Substitutions in an antibody against a cold-shock protein

The target is a cold-shock protein from Chitinophaga: MRHAAPVSERYNGTIKWFNIIKGYGFITRDVDGLDLFVHFSDFDGLAGLFTHEGQRVSFEAEMGPKGLQARNVRRL

The starting antibody Fv, numbered sequentially along each chain: VH: EVQLVESGGGLVQPGGSLRLSCSASGFTFGFSTMHWVRQVPGKGLVWISFTLYLGLLTAYADSVRGRFIISRDNAKNTLYLEMNNLRGEDTAVYYCARSFVDDEDWGQGTLVTVSS VL: DIQLTQSPDSLAVSLGERATINCKSSQSLLDERINEDDLNWYQQRPGQPPRLLIHWASTRVSGVPDRFSGSGFGTDFTLTITSLQAEDVAIYYCQQDKGITYTFGQGTKLEIK

Predicted complex (target, then binder):
């Protein structure tokens, strides 16, 4: 994303599952156990290609049209 | 901006072969899932095939599996459809389409006519 | 394969009025892992390639006017166009991407009465 915005708080979590065909999945967030939607394009670099159940990640969270979404996801 | 330009359509006899190309620009080609979709003039849309981002997987509609081959050349930003053993029902305008997140872009199509 | 059947095949609606297009799927399109339906709506104006309007049954794509809305669940879906405009003359298609093979409905032609 191209616009200048405040840096959001980052969280840690674990990939719950990821569907490589659709290019999306969910992350379970450590602090509250909530699941956040993640799309492959929200990963830093090519991390989404090798994402699997159990992969540890850090990310920012925002509320999207269909619930919590993860942004700027990085593998830990 | 995003541009998709199909080429290679034309008249071919039943049983013949034809290769379509889709030249892409304005986006990171390798990170996009690319599709072929066809439309018989005056009729509805029929999905043919995709090649997933980074070429990870391909899939085909049952009607073309074994006869059509989708491929991509990421160095040339080009999508291909090799069509073999063509039949009358393959007569259509063939569209190239790009999927990236919620964005979709379509070319203007190239006409393939299968007639004796 | 998942079959999609649209109704009606065509309709004529006066400018400013409401148009309603239905799509029925032979199988549930619900992805229970994300609680979303894998049903999309496309518009194809005369002489133009298709344009994606709605994904996940009800989510408008950026740049699509508010007068377009989608609803439904499982096997029954509806595209509603309110305050119909002249530029809305088109053929509308539903499309599913639940599996790895995709299908379109047969299309619904919308005309101004």
């Amino acid at each position: 994303m191209r616009h200048a915005a405040p840096v959001s708080e980052r969280y840690n979590g674990t990939i719950k599952w990821f569907n490589i065909i659709k290019g999306y999945g969910f992350i379970t967030r450590d602090v509250d156990g909530l699941d956040l939607f993640v799309h492959f394009s929200d990963f830093d670099g090519l991390a989404g290609l090798f994402t699997h159940e159990g992969q540890r990640v850090s990310f920012e969270a925002e509320m999207g049209p269909k619930g919590l979404q993860a942004r700027n996801v990085r593998r830990l | 901006e995003v541009q998709l330009v199909e080429s290679g359509g034309g008249l071919v006899q039943p049983g013949g072969s034809l290769r379509l190309s889709c030249s892409a620009s304005g986006f990171t080609f390798g990170f996009s899932t690319m599709h072929w979709v066809r439309q018989v003039p005056g009729k509805g849309l029929v999905w043919i095939s995709f090649t997933l981002y980074l070429g990870l997987l391909t899939a085909y509609a049952d009607s073309v599996r074994g006869r059509f081959i989708i491929s991509r050349d990421n160095a040339k930003n080009t999508l291909y459809l090799e069509m073999n053993n063509l039949r009358g029902e393959d007569t259509a305008v063939y569209y190239c389409a790009r999927s990236f997140v919620d964005d979709e872009d379509w070319g203007q199509g190239t006409l393939v006519t299968v007639s004796s | 394969d998942i079959q999609l059947t649209q109704s009606p095949d065509s309709l004529a609606v006066s400018l400013g009025e409401r148009a309603t297009i239905n799509c029925k799927s032979s199988q549930s399109l619900l992805d229970e892992r994300i609680n979303e339906d894998d049903l999309n709506w496309y518009q194809q104006r005369p002489g133009q390639p298709p344009r994606l309007l709605i994904h996940w049954a009800s989510t408008r794509v950026s740049g699509v006017p508010d007068r377009f809305s989608g609803s439904g669940f499982g096997t029954d879906f509806t595209l509603t166009i309110t305050s119909l405009q002249a530029e809305d003359v088109a053929i509308y298609y539903c499309q599913q991407d639940k599996g790895i093979t995709y299908t379109f409905g047969q299309g619904t032609k919308l005309e101004i009465k």

Every structure and outcome here is a computed prediction, and binding was never measured.

Q: What does lysine do in place of light-chain Thr59, a CDR-L2 residue that grazes target Lys66?

A: The design ranks about the same, so the starting antibody stays. Lys59 makes no steady contact, suggesting that the original touch matters little.

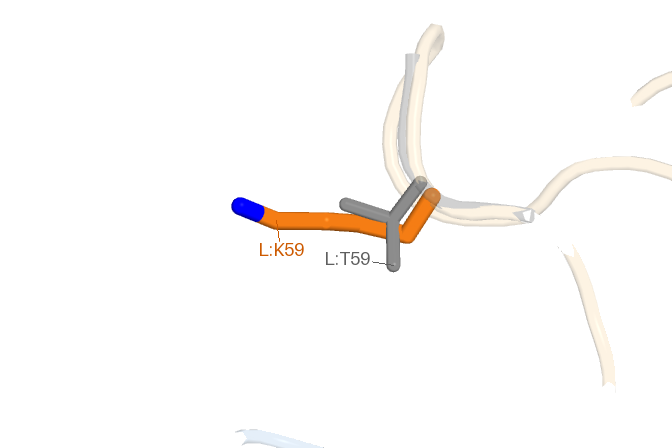
Lysine replaces light-chain Thr59, with no target residue near enough to draw; close-ups show old side chains gray, new ones orange and target residues blue. Throughout, dashed lines are the polar contacts of just the one model drawn; the text follows the consensus of the predictions, so the two can differ.

Q: Heavy-chain Leu57 in CDR-H2 brushes target Ile21. What if alanine takes its place?

A: Predicted binding is essentially unchanged, and leucine stays. Alanine loses the contact, which apparently contributes little here.

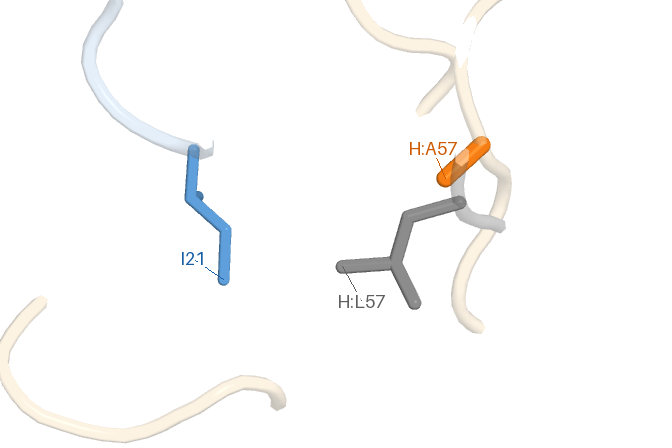
Alanine replaces heavy-chain Leu57, beside target Ile21.

Q: Heavy-chain Phe100 in CDR-H3 grazes target Ser41, while light-chain Asp97 in CDR-L3 holds target Lys22 by a salt bridge and a backbone hydrogen bond. What about tyrosine and asparagine, respectively?

A: The pair ranks level and is dropped. Tyr100 packs against target His39 and hydrogen-bonds to Ser41, while neutral Asn97 only skims Lys22. A gain may offset a loss, but this step cannot separate them.

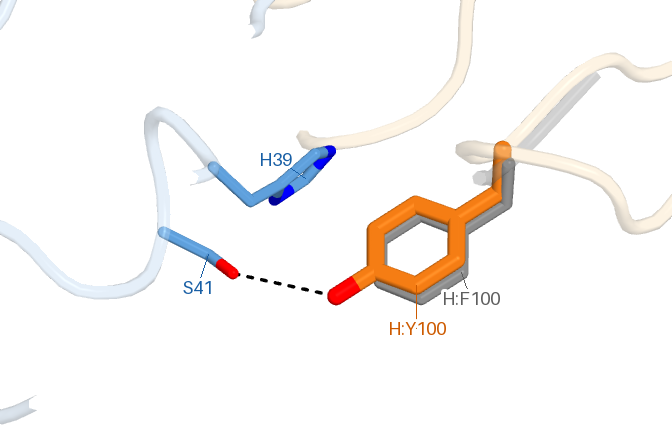
Tyrosine replaces heavy-chain Phe100, near target His39 and Ser41.

Q: How does tyrosine fare in place of heavy-chain Phe31, which lightly touches target Phe40 from CDR-H1?

A: It is computed to be neutral and is not kept, although Tyr31 packs against Phe40 and light-chain Thr59 gains a hydrogen bond to target Lys66.

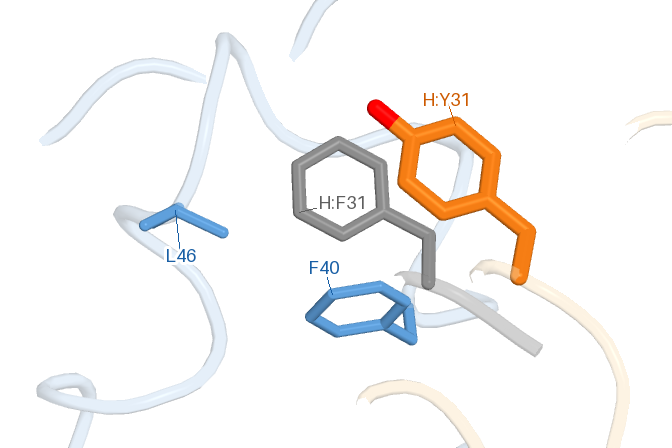
Tyrosine replaces heavy-chain Phe31, near target Phe40 and Leu46.

Q: Heavy-chain Leu52 in CDR-H2 rests on target Ile21, and light-chain Glu36 in CDR-L1 has no steady partner. What follows from tyrosine in place of Leu52 and serine in place of Glu36?

A: The design ranks worse and is discarded. No reliable pose emerges, so crowding by the larger tyrosine is only a guess, and either substitution could be responsible.

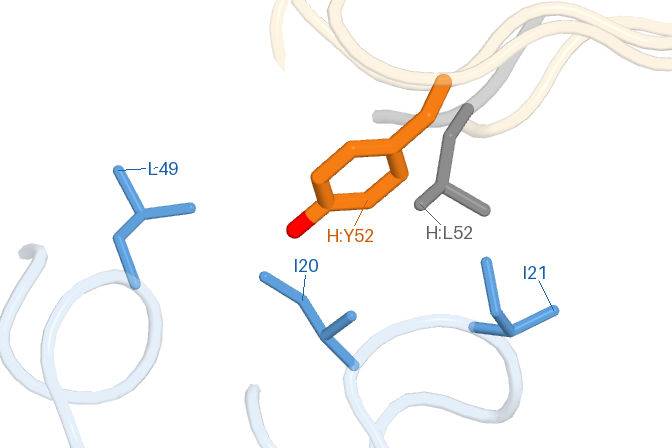
Tyrosine replaces heavy-chain Leu52, overlaid on the earlier pose near target Ile20, Ile21 and Leu49.

Q: Heavy-chain Gly30 in CDR-H1 makes no steady target contact. What does arginine do there?

A: The ranking holds, and glycine stays. Arginine finds no lasting partner either.

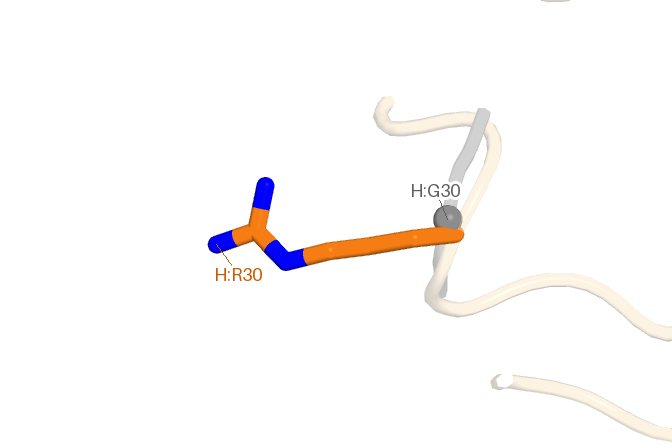
Arginine replaces heavy-chain Gly30, with no target residue near enough to draw.

Q: What about tryptophan in place of light-chain Arg33, which lies against target Trp17 from CDR-L1?

A: It is computed to be neutral and is set aside. The ring packs against target Lys16 and Trp17, perhaps supplying a flat surface much as arginine does.

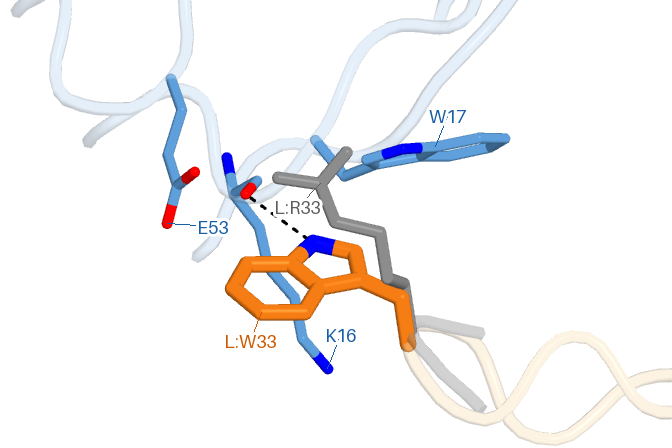
Tryptophan replaces light-chain Arg33, near target Lys16, Trp17 and Glu53.

Q: Heavy-chain Val101 in CDR-H3 packs against target His39. What happens with lysine in its place?

A: The substitution is predicted to boost binding greatly, giving a new best design so far. Lysine still packs against His39, and its longer reach may suit the polar surroundings, which include target Ser41 and Asp42. Yet it also approaches the like charge of target Arg71, and the contacts do not explain so large a gain.

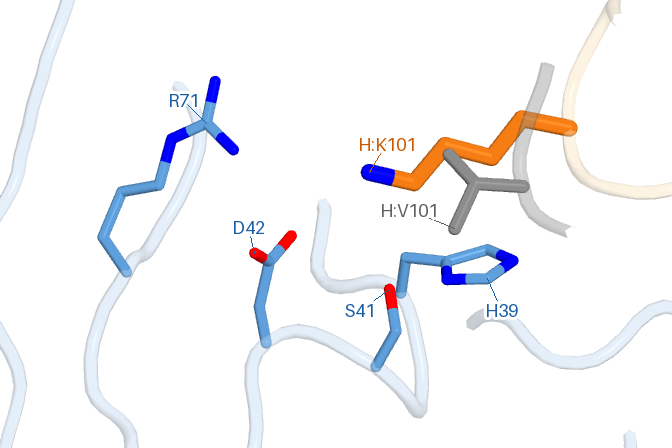
Lysine replaces heavy-chain Val101, near target His39, Ser41, Asp42 and Arg71.

Q: With heavy-chain Lys101 carried forward, what does isoleucine do in place of heavy-chain Gly30, which lacks a steady partner?

A: It ranks about the same and is not adopted. Isoleucine also makes no steady contact.

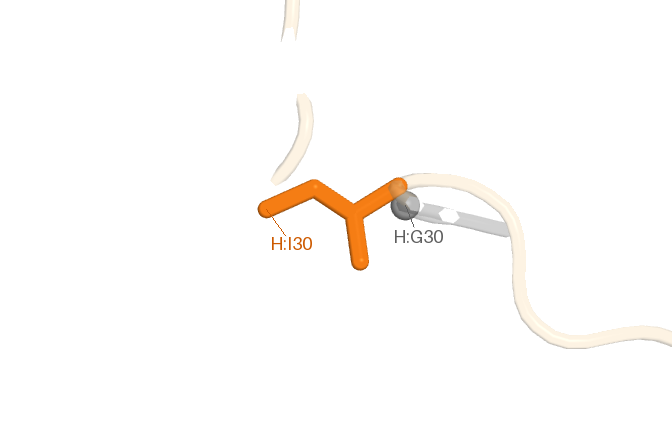
Isoleucine replaces heavy-chain Gly30, with no target residue near enough to draw.

Q: Light-chain Lys98 in CDR-L3 skims target Lys22. How does tryptophan compare?

A: Predicted binding hardly moves, so lysine stays. Tryptophan touches Lys22 just as lightly, suggesting a peripheral position.

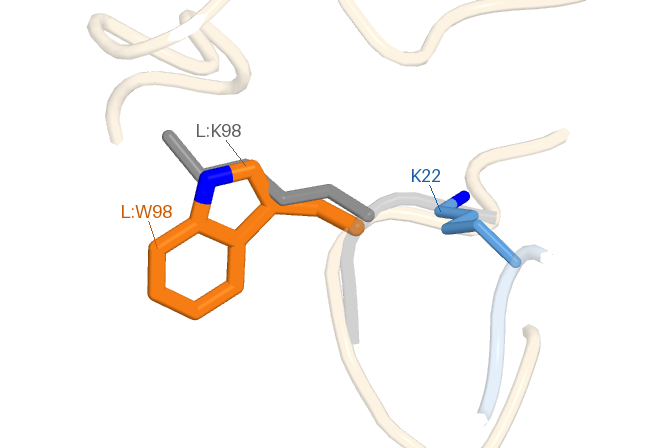
Tryptophan replaces light-chain Lys98, beside target Lys22.

Q: Heavy-chain Phe31 now packs against target Phe40. What if isoleucine takes its place?

A: The design ranks level, and phenylalanine stays. Isoleucine also packs against Phe40, so an aromatic ring seems optional.

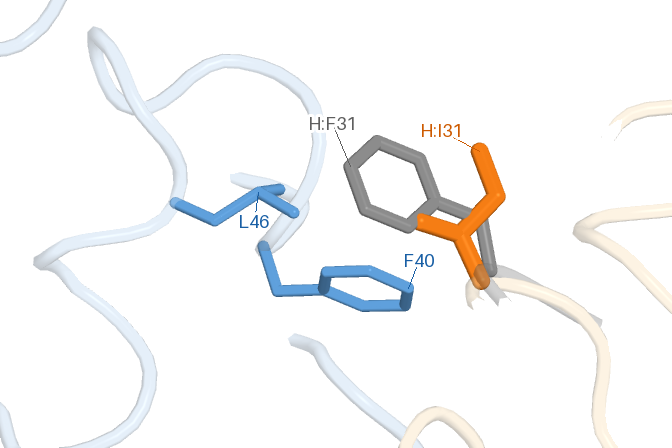
Isoleucine replaces heavy-chain Phe31, near target Phe40 and Leu46.

Q: Light-chain Ile34 in CDR-L1 sits against target Trp17, Tyr24 and Phe26. What about valine there, together with isoleucine in place of the unengaged heavy-chain Gly30?

A: The pair is computed to be neutral and is dropped. The shorter valine keeps Trp17 and Tyr24 but loses Phe26, which may be dispensable. Ile30 has no steady partner.

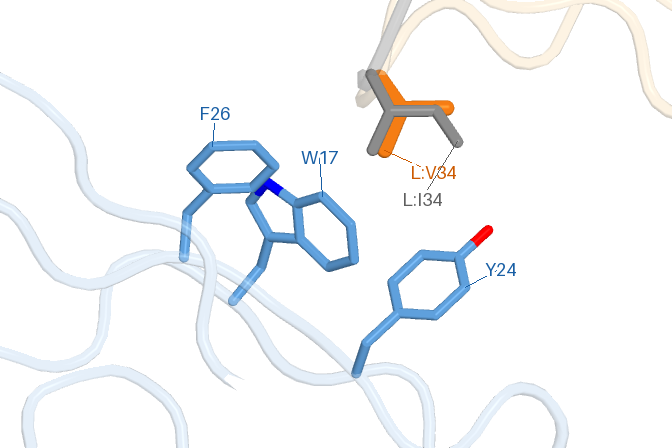
Valine replaces light-chain Ile34, near target Trp17, Tyr24 and Phe26.

Q: What does phenylalanine do in place of light-chain Ile100, which meets target Ile21 from CDR-L3?

A: The ranking is similar, and isoleucine stays. Phenylalanine also packs against Ile21, so either hydrophobic shape seems to serve.

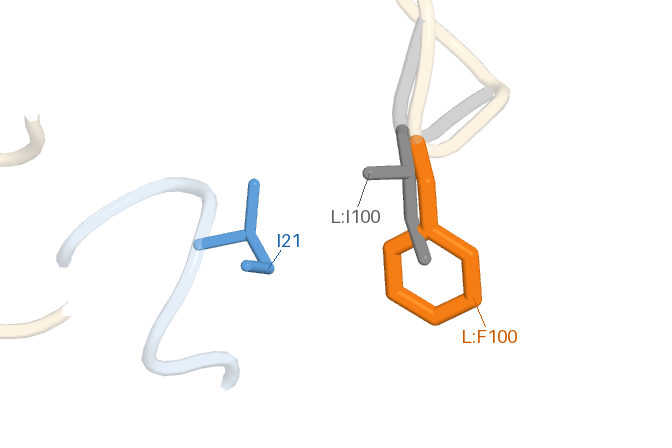
Phenylalanine replaces light-chain Ile100, beside target Ile21.

Q: Heavy-chain Leu54 in CDR-H2 packs against target Leu49, while heavy-chain Glu104 in CDR-H3 has no steady contact. What follows from glycine and asparagine, respectively?

A: The pair ranks higher and becomes the best design so far. Gly54 only grazes Leu49, and Asn104 has no steady partner, so their contacts do not explain the gain. Glycine may let its loop settle differently, but neither substitution is tested alone.

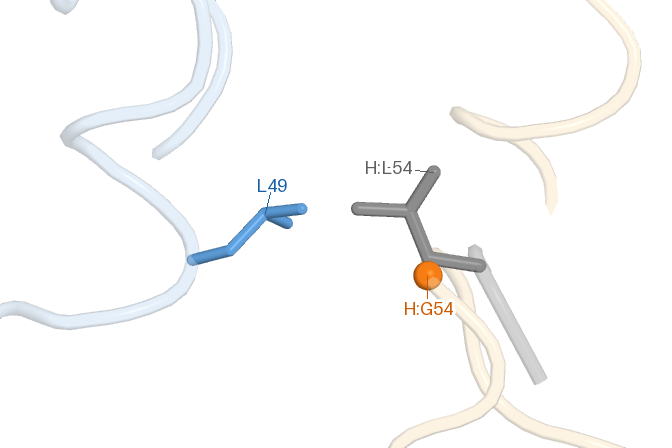
Glycine replaces heavy-chain Leu54, near target Leu49.

Q: In this design, heavy-chain Phe31 lies against target Phe40, Ser41 and Leu46. How does leucine fare in its place?

A: Predicted binding is about the same, and phenylalanine remains. Leucine packs against target Phe40 and Leu49. Every residue tried here reaches Phe40, which may explain the tolerance.

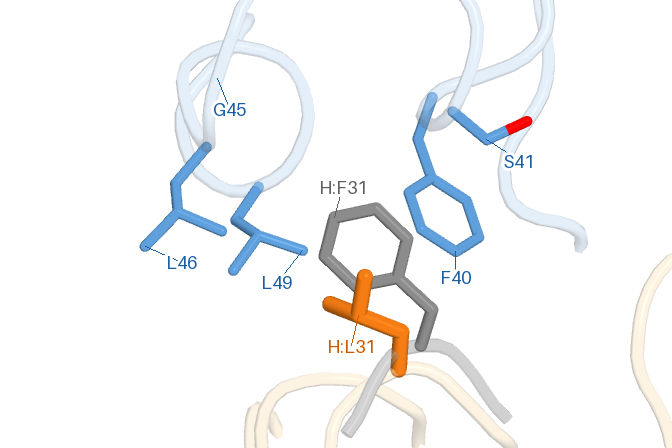
Leucine replaces heavy-chain Phe31, near target Phe40, Ser41, Gly45, Leu46 and Leu49.

Q: Heavy-chain Phe100 now packs against target His39, Phe40 and Ser41. What about leucine in its place?

A: It is predicted to destabilize the complex severely and is rejected. Leucine retains only Phe40, and heavy-chain Phe31 loses its packing on that residue. New contacts do not compensate: heavy-chain Lys101 forms a salt bridge with target Asp42, while light-chain Trp56 and Ile100 meet target Phe37 and Ile21, respectively. A broad ring probably covers this surface better, consistent with tyrosine being tolerated in the earlier pair.

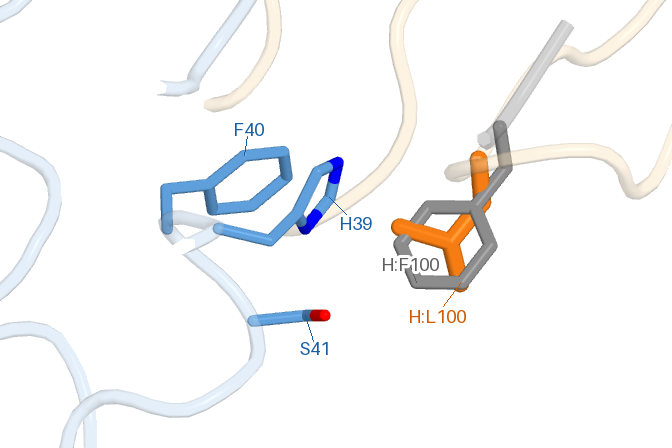
Leucine replaces heavy-chain Phe100, near target His39, Phe40 and Ser41.

Q: Heavy-chain Lys101 rests on target His39, and light-chain Asp31 in CDR-L1 brushes target Tyr24. What happens with serine in place of Lys101 and isoleucine in place of Asp31?

A: The pair ranks far lower and is discarded. The pose is too uncertain to read contacts from. Losing lysine's reach would fit the earlier comparison with valine, but the light-chain substitution may also contribute.

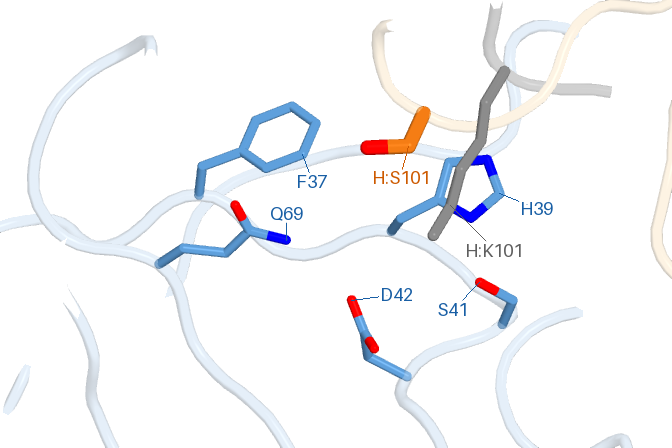
Serine replaces heavy-chain Lys101, near target Phe37, His39, Ser41, Asp42 and Gln69.

Q: Heavy-chain Gly30 still has no steady partner. What does isoleucine do in its place, with heavy-chain Gly54 and Asn104 present?

A: It is computed to be favorable and is kept. Ile30 packs against target Leu49, while light-chain Ile34 loses target Phe26. The same substitution was neutral earlier, so context matters: removing heavy-chain Leu54 may have opened access to Leu49.

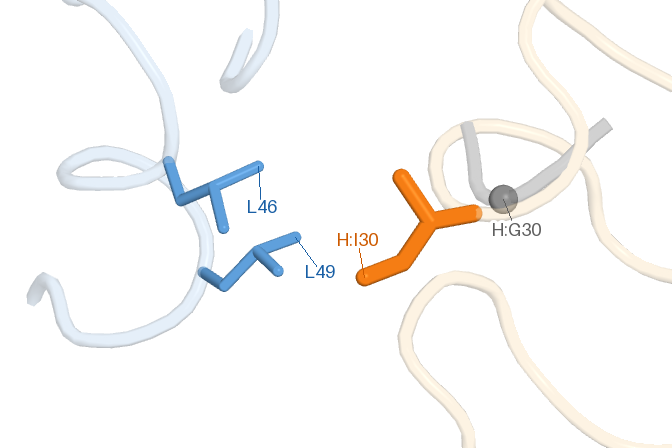
Isoleucine replaces heavy-chain Gly30, near target Leu46 and Leu49.

The best design overall carries heavy-chain Ile30, Gly54, Lys101 and Asn104. It ranks far higher than the start, with a confidently predicted interface: VH: EVQLVESGGGLVQPGGSLRLSCSASGFTFIFSTMHWVRQVPGKGLVWISFTLYGGLLTAYADSVRGRFIISRDNAKNTLYLEMNNLRGEDTAVYYCARSFKDDNDWGQGTLVTVSS VL: DIQLTQSPDSLAVSLGERATINCKSSQSLLDERINEDDLNWYQQRPGQPPRLLIHWASTRVSGVPDRFSGSGFGTDFTLTITSLQAEDVAIYYCQQDKGITYTFGQGTKLEIK

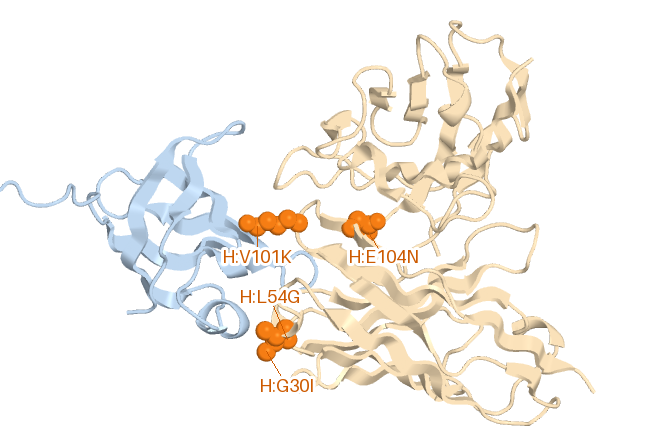
The final complex shows the target in pale blue, the antibody in pale orange and the changed side chains as orange spheres.

The predictions favor an aromatic ring at heavy-chain 100, covering target His39, Phe40 and Ser41. Beside it they favor lysine at 101, which in the final model packs against His39 and hydrogen-bonds to Ser41. Heavy-chain 31 accepts varied hydrophobic or aromatic side chains against target Phe40, and isoleucine at 30 helps once Gly54 and Asn104 are present.

Other modelled contacts are less well tested. Heavy-chain Leu52, Tyr53, Leu56 and Leu57 cover the hydrophobic target Ile20 and Ile21 patch, with Tyr53 hydrogen-bonding to the Ile20 backbone. Light-chain Arg33, Ile34 and Trp56 pack around target Trp17 and Tyr24. Acidic light-chain residues meet target lysines, Asp38 and Asp97 pairing with Lys22, and Glu36 with Lys66.

The predictions argue against leucine at heavy-chain 100, against pairing heavy-chain Ser101 with light-chain Ile31, and against pairing heavy-chain Tyr52 with light-chain Ser36. They favor well-fitted packing around target His39, Phe40 and Leu49, and give little reward for extra bulk at the edges.